Biochemist: The target is the ribonuclease P protein component from Alcaligenaceae: MQSATYPKAARLHRPSEFTNLLRGRRVSRGALFTLNHAQPSPPLPEPTARLGMIIAKRFAVRATTRNTIKRVIRESFRHHRLNLPAADYLVRLHGKIEPCSLTVLRQRVRQEVDSHFARALASRPDNKEQR

The starting minibinder is: QIVYDFGPFSDPEGASEPQIEQLRGFLQQLDRMSPAEQDRLVREATKDNPDVRDMILAILEDPRQ

Modelled complex:
């Protein structure tokens, strides 16, 4: 269950905003996802962390699977967002999703993406750490 | 008629610099199009490379949320 909305300022709004992320700096790579980051171009008026996702059909054929994955990633990002260094973050699925229940899927996705966002927090100074 | 040649790569890190530049330009072109126009152009431009097509369509889904 979602406890709050995914704010508009926390997401990418145009295809061209993925441009810098395509070859952005790798934060980490897990079994299913990579996390990259890059500075937006042009710079944002108010620096913040934003999320982009690439969840391609060849790795997760069913739309319900892809939507579940995206929902879990957004939930994880929302919990980390205010502490992440200001940048654009790209979560990209690169591992095939093996058949499993949605419960197992949510658990696997959440565990891995939480670890990716934790890596992003740990690798940067606490420049966004406020209360 | 398709002017873009994205080549055979499955993710951005495997693409050559010319392929990445084509992809960047293509994404900028999509900024000004409706979802229906975007979908049609993507499918035509990537007819011969389904992996690139799937990636671009996935990119488009995110801003549309």
């Amino acid at each position: 269950m979602q406890s709050a909305t995914y704010p508009k300022a926390a997401r990418l709004h145009r295809p061209s905003e993925f441009t810098n992320l395509l070859r952005g700096r790798r934060v980490s790579r897990g079994a299913l996802f990579t996390l990259n980051h890059a500075q937006p171009s042009p710079p944002l008026p108010e620096p913040t962390a934003r999320l982009g996702m690439i969840i391609a059909k060849r790795f997760a054929v069913r739309a319900t699977t892809r939507n579940t994955i995206k929902r879990v990633i957004r939930e994880s990002f929302r919990h980390h967002r205010l502490n992440l260094p200001a940048a654009d973050y790209l979560v990209r699925l690169h591992g095939k999703i093996e058949p499993c229940s949605l419960t197992v899927l949510r658990q696997r996705v959440r565990q891995e993406v939480d670890s990716h966002f934790a890596r992003a927090l740990a690798s940067r100074p606490d420049n966004k750490e406020q209360r | 008629q398709i002017v873009y040649d994205f080549g055979p790569f499955s993710d951005p890190e495997g693409a050559s610099e010319p392929q990445i530049e084509q992809l960047r330009g293509f994404l900028q072109q999509l900024d000004r199009m409706s979802p229906a126009e975007q979908d049609r152009l993507v499918r035509e431009a990537t007819k011969d490379n389904p992996d690139v097509r799937d990636m671009i369509l996935a990119i488009l889904e995110d801003p549309r949320q």

All structures and binding effects here are predictions, so experiments might show otherwise.

What does p.Ala15Glu do to the binder, whose loop alanine grazes target Arg23?

Structural biologist: The design ranks far worse. Glu15 finds no steady partner, the binder shifts, and its Ser10 and Pro12 lose their contacts. The added charge may unsettle this loop.

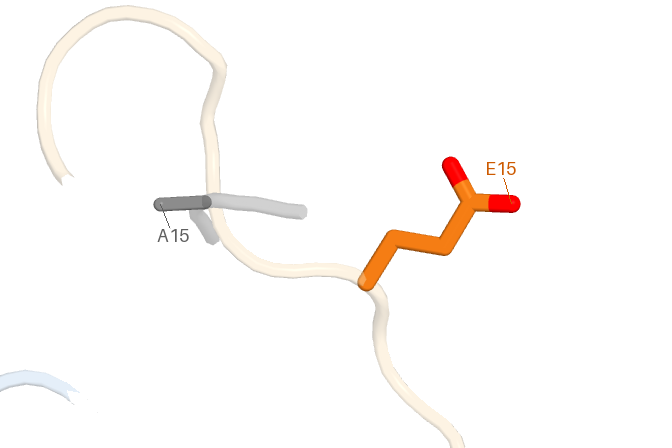
The p.Ala15Glu site, with the old binder overlaid on the new pose (old side chain gray, new orange; target residues, where drawn, blue). Throughout, dashed lines are the polar contacts of just the one model drawn; the description keeps to bonds found in a majority of the models.

Biochemist: And p.Pro63Val? That helix 3 proline rests against target His13, Arg14 and Phe18.

Structural biologist: It ranks better and becomes the parent sequence. Valine keeps those contacts and adds target Pro15, so its branched side chain probably fits this patch more fully. Binder Glu61 also gains a salt bridge to target Arg66.

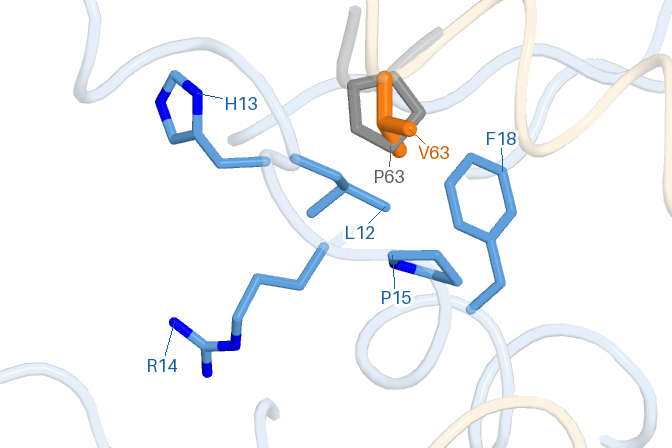
The p.Pro63Val site with target His13, Arg14, Pro15 and Phe18.

Biochemist: What about p.Arg24Thr/p.Asp31Lys/p.Asp62Glu? In helix 1, Arg24 touches target Thr19, and Asp31 bonds with target Arg14 and Ser16. In helix 3, Asp62 engages target Phe18, Arg74 and the Met53 backbone.

Structural biologist: The modelled interaction gets much weaker. In a shifted pose, Thr24 hydrogen-bonds to target Thr19, Lys31 has no lasting contact, and Glu62 pairs with target Lys70 but loses the backbone bond. Reversing the charge beside target Arg14 is a plausible cause, though not isolated.

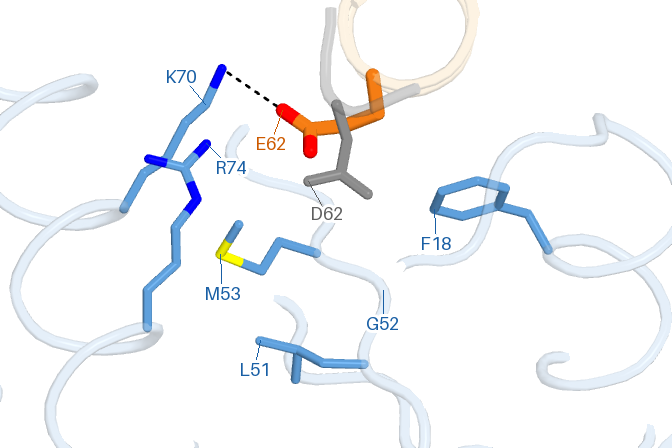
The p.Asp62Glu site with target Phe18, Met53, Lys70 and Arg74.

Biochemist: Binder Leu23, in helix 1, lies against target Leu22. How does p.Leu23Met fare?

Structural biologist: It ranks about the same, so leucine stays. Methionine only brushes that target residue, suggesting the contact matters little.

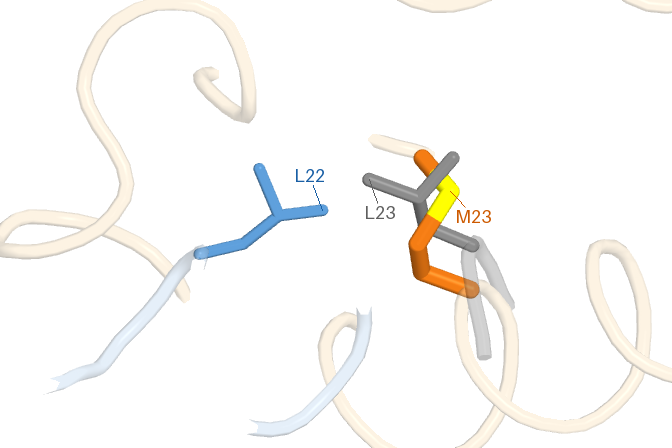
The p.Leu23Met site with target Leu22.

Biochemist: And p.Ser34Asp, at a loop position without steady target contact?

Structural biologist: The score is essentially unchanged. Aspartate finds no partner either, which probably explains it.

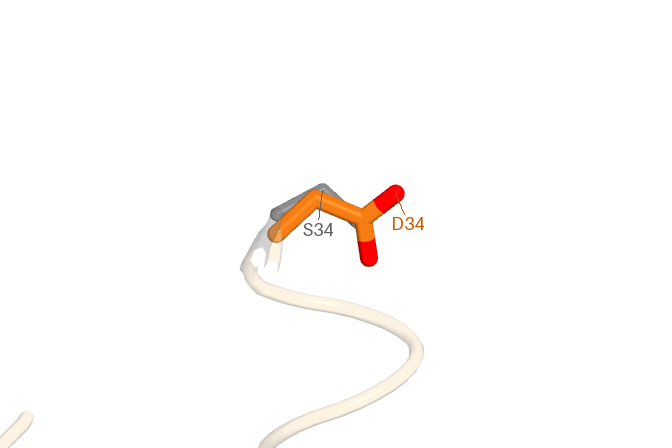
A close-up of p.Ser34Asp.

Biochemist: What follows from p.Pro12Leu, where the loop proline touches target Leu22?

Structural biologist: The design ranks level with the parent sequence. Leucine seems to supply equivalent nonpolar contact, and a new salt bridge from binder Glu13 to target Arg29 brings no evident benefit.

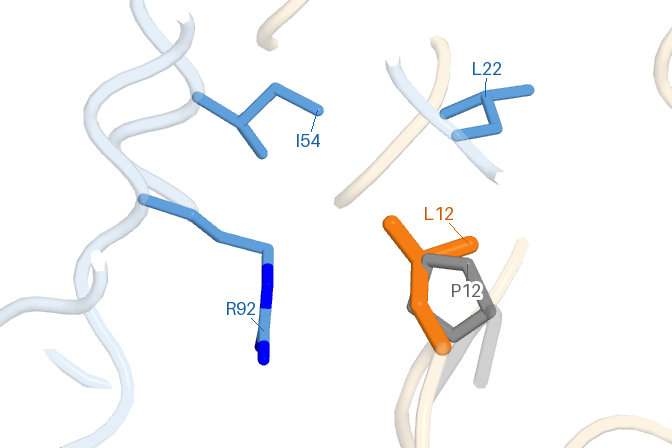
The p.Pro12Leu site with target Leu22, Ile54 and Arg92.

Biochemist: In helix 3, binder Ile59 sits against target Pro15, Phe18 and Ile54. What about p.Ile59Val?

Structural biologist: The modelled interaction holds steady. Valine reaches the same residues, so this hydrophobic patch apparently accepts a slightly smaller branched side chain.

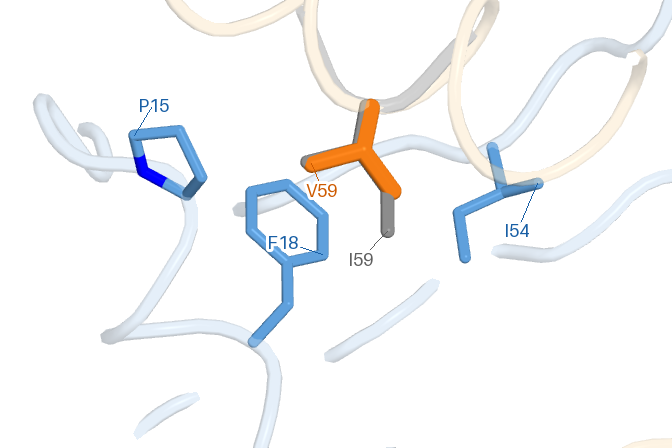
The p.Ile59Val site with target Pro15, Phe18 and Ile54.

Biochemist: And p.Asp54Gln? That helix 3 aspartate skims target Ala56, Lys57 and Arg58.

Structural biologist: It is comparable by the score. Glutamine lies against target Arg58 and hydrogen-bonds to its backbone, but losing a negative charge near basic residues may offset that.

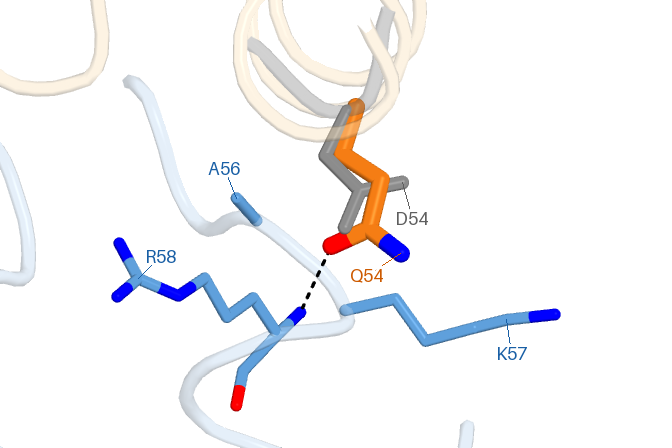
The p.Asp54Gln site with target Ala56, Lys57 and Arg58.

Biochemist: How about p.Ser10Pro/p.Glu13Asp/p.Ala15Pro? In this loop, Ser10 and Ala15 make backbone hydrogen bonds to target Arg58 and Arg23 respectively, and Glu13 pairs with target Arg26.

Structural biologist: The ranking hardly moves. Pro10 has no steady contact, Pro15 grazes target Leu22, and Asp13 bonds with target Arg29 and Arg92. This arginine-rich surface seems to offer interchangeable partners.

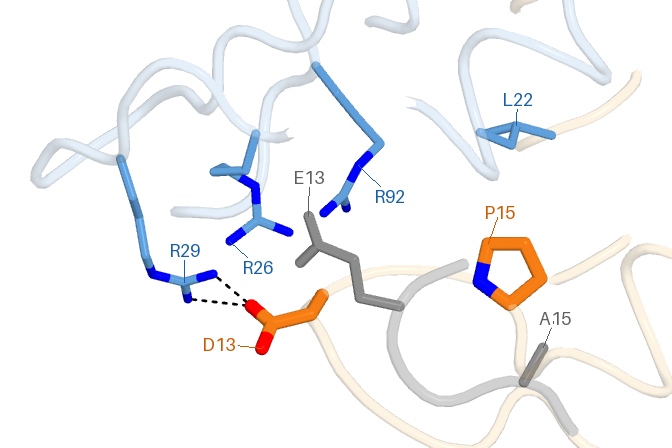
The p.Glu13Asp/p.Ala15Pro sites with target Leu22, Arg26, Arg29 and Arg92, the old binder overlaid on the new pose.

Biochemist: Binder Asp51, in helix 3, forms a salt bridge with target Arg58. What does p.Asp51Tyr do?

Structural biologist: It ranks much the same. Tyrosine gives up the bridge but still rests against the arginine, where its ring may compensate.

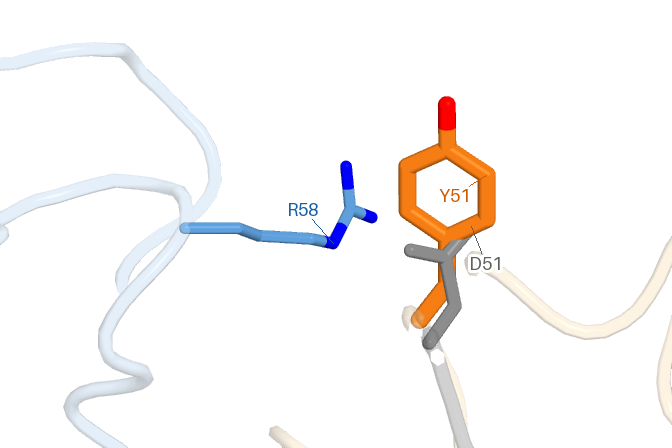
The p.Asp51Tyr site with target Arg58.

Biochemist: And p.Ile20Trp/p.Glu21Asp/p.Met55Leu? In helix 1, Ile20 touches target Arg23 and Glu21 has no steady partner. In helix 3, Met55 meets target Ile54.

Structural biologist: This design is superior by the score, and all three replacements join Val63 in the parent sequence. Trp20 spreads across target Thr19, Leu22 and Arg23, while binder Leu23 loses its contact. Asp21 stays unengaged, and Leu55 keeps target Ile54. The broad indole ring is the likeliest contributor, but no design tests it alone.

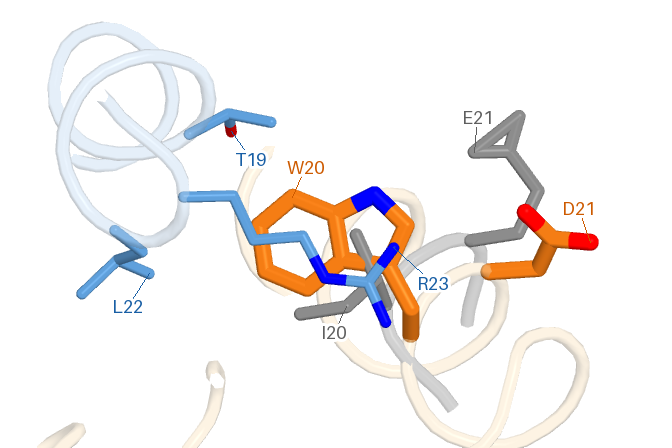
The p.Ile20Trp/p.Glu21Asp sites with target Thr19, Leu22 and Arg23.

Biochemist: What of p.Pro35Asp/p.Pro50Asp/p.Glu61Asp? The prolines, in helices 2 and 3, lack steady contacts, while Glu61 bridges to target Arg66 and Lys70.

Structural biologist: The modelled interaction stays about as strong. Of the new aspartates, only Asp61 engages, pairing with target Lys70 alone. The bridge to target Arg66 looks dispensable.

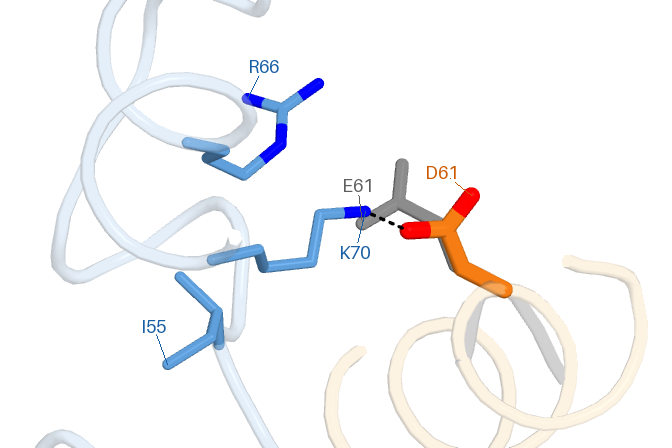
The p.Glu61Asp site with target Ile55, Arg66 and Lys70.

Biochemist: And p.Leu27Lys/p.Ala58His/p.Gln65Val? Leu27 in helix 1 touches target Pro15, Ala58 in helix 3 meets target Ile54 and Ala56, and terminal Gln65 hydrogen-bonds to target Arg74.

Structural biologist: It ranks far worse. The binder cannot be placed reliably, so its new contacts are unknown. Charge at a nonpolar contact, crowding at position 58 or a lost hydrogen bond could each contribute.

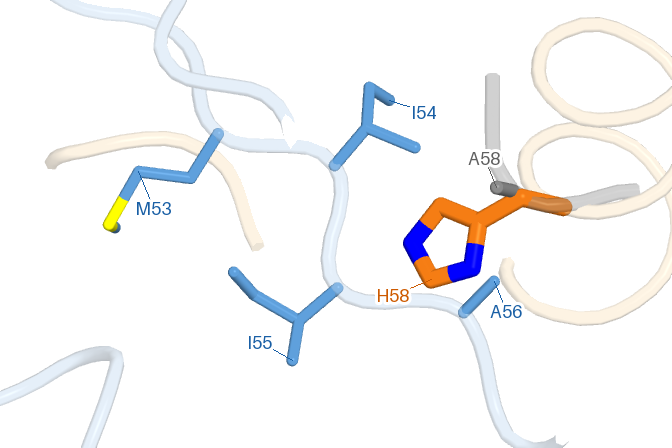
The p.Ala58His site with target Met53, Ile54, Ile55 and Ala56.

Biochemist: How does p.Leu27Ala/p.Leu55Tyr/p.Asp62Pro compare? The leucines touch target Pro15 and Ile54 respectively, and Asp62 meets target Phe18 and Met53.

Structural biologist: It is greatly inferior by the score. Ala27 touches target Pro15 and Ser16, and Tyr55 reaches target Ile54 and Arg92. However, Pro62 loses the backbone hydrogen bond, and binder Asp31 loses its salt bridge. Proline may also distort helix 3, though the replacements' effects cannot be separated.

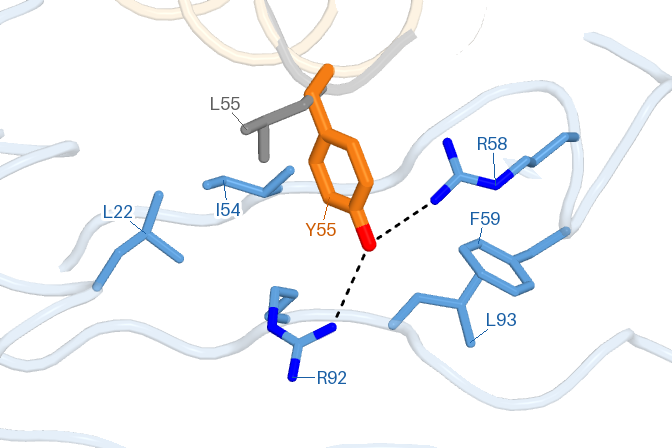
The p.Leu55Tyr site with target Leu22, Ile54, Arg58 and Arg92.

Biochemist: What about p.Glu13Lys/p.Arg24Leu/p.Asp62Asn? Glu13 pairs with target Arg26, Arg24 touches target Thr19, and Asp62 bonds to the backbone of target Met53.

Structural biologist: The design ranks about level. Lys13 loses the salt bridge, Leu24 keeps its neighbour, and Asn62 preserves both packing and the backbone bond. That suggests shape and hydrogen bonding matter more than charge at position 62.

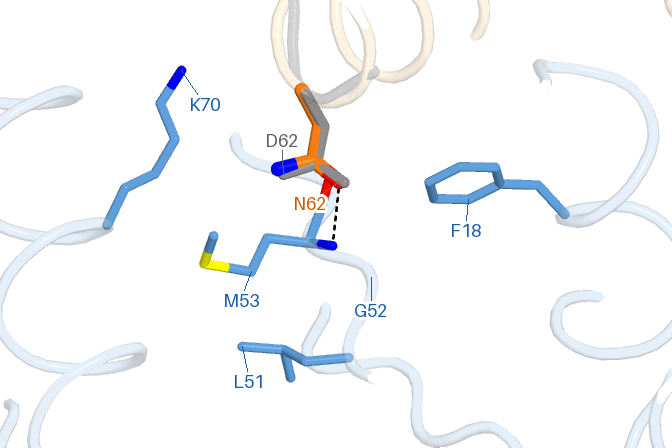
The p.Asp62Asn site with target Phe18, Met53 and Lys70.

Biochemist: And p.Asp31Thr/p.Ala58Arg/p.Asp62Lys? Asp31 engages target Arg14 and Ser16, Ala58 target Ile54 and Ala56, and Asp62 target Phe18 and Met53.

Structural biologist: The modelled interaction gets far weaker, and no trustworthy arrangement emerges. Long, positive side chains probably suit this basic target poorly, and threonine cannot form a salt bridge, but the individual effects are unresolved.

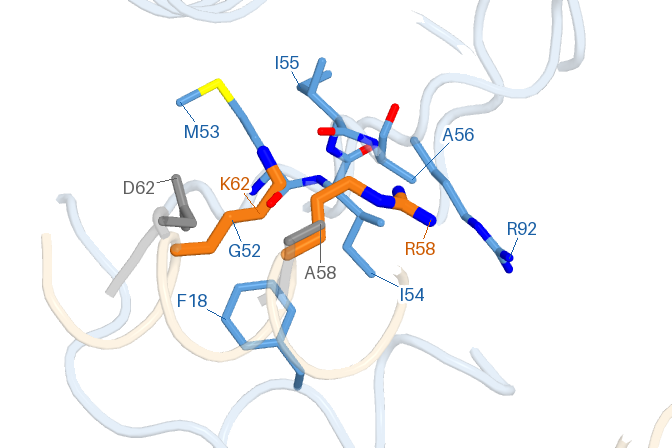
The p.Ala58Arg/p.Asp62Lys sites overlaid on the earlier design's pose, with target Phe18, Met53, Ile54 and Ala56.

Biochemist: Binder Pro12 still touches target Leu22. What does p.Pro12Val do?

Structural biologist: The score scarcely changes. Valine keeps that contact, although binder Asp11 loses a salt bridge to target Arg92. As with leucine, another nonpolar side chain seems sufficient.

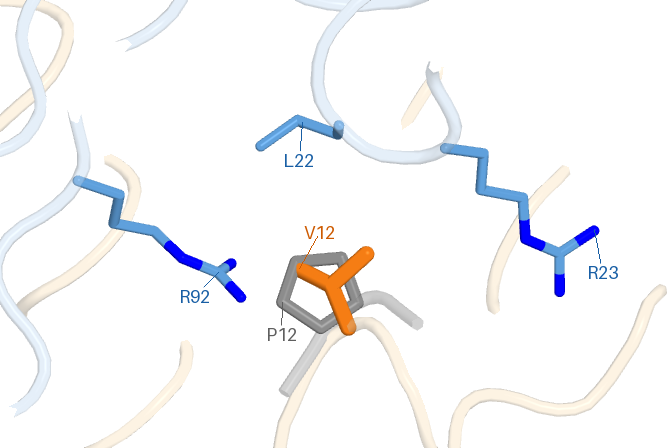
The p.Pro12Val site with target Leu22, Arg23 and Arg92.

Biochemist: And p.Ala15Val/p.Asp54Asn/p.Glu61Val? Ala15 now lacks steady contact, Asp54 skims target Ala56 and Arg58, and Glu61 pairs with target Arg66 and Lys70.

Structural biologist: It ranks alongside the parent sequence. Val15 and Asn54 behave like their predecessors, while Val61 merely brushes target Lys70. Those salt bridges apparently contribute little.

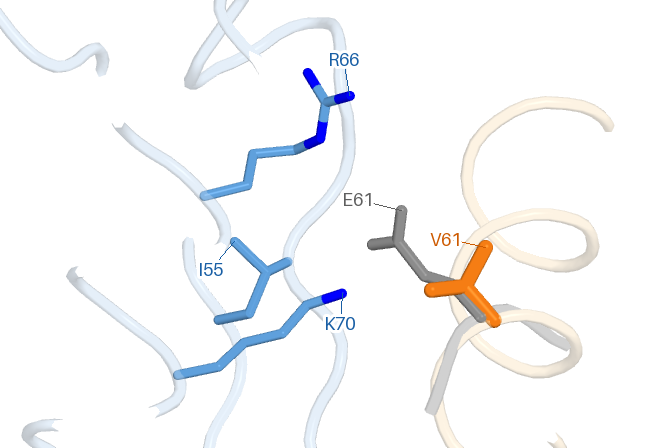
The p.Glu61Val site with target Ile55, Arg66 and Lys70.

Biochemist: Which design is best overall?

Structural biologist: The one carrying p.Ile20Trp/p.Glu21Asp/p.Met55Leu/p.Pro63Val. It ranks better than the start and has a confidently predicted interface: QIVYDFGPFSDPEGASEPQWDQLRGFLQQLDRMSPAEQDRLVREATKDNPDVRDLILAILEDVRQ

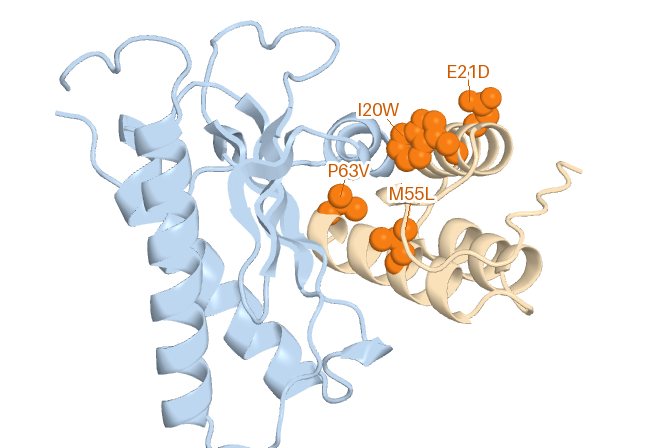
The whole final complex, with the target pale blue, the binder pale orange and side chains that differ from the start as orange spheres.

Biochemist: So what does this target want from a binder?

Structural biologist: The predictions favor nonpolar coverage of target Pro15, Phe18 and Ile54, supplied by binder Leu27, Leu30, Leu55, a small Ala58, isoleucine or valine at 59, and Val63, the only improvement shown in isolation. They also appear to favor a broad aromatic at binder position 20, across target Thr19, Leu22 and Arg23.

The likely polar anchors are binder Asp31, against target Arg14 and Ser16, and aspartate or asparagine at 62, against the backbone of target Met53. Salt bridges from binder positions 13, 51 and 61 seem negotiable.

The predictions argue against glutamate at binder position 15. With less certainty, because the replacements come in groups, they also disfavor losing Leu27 or Asp31, adding bulk at 58, and placing glutamate, proline or lysine at 62.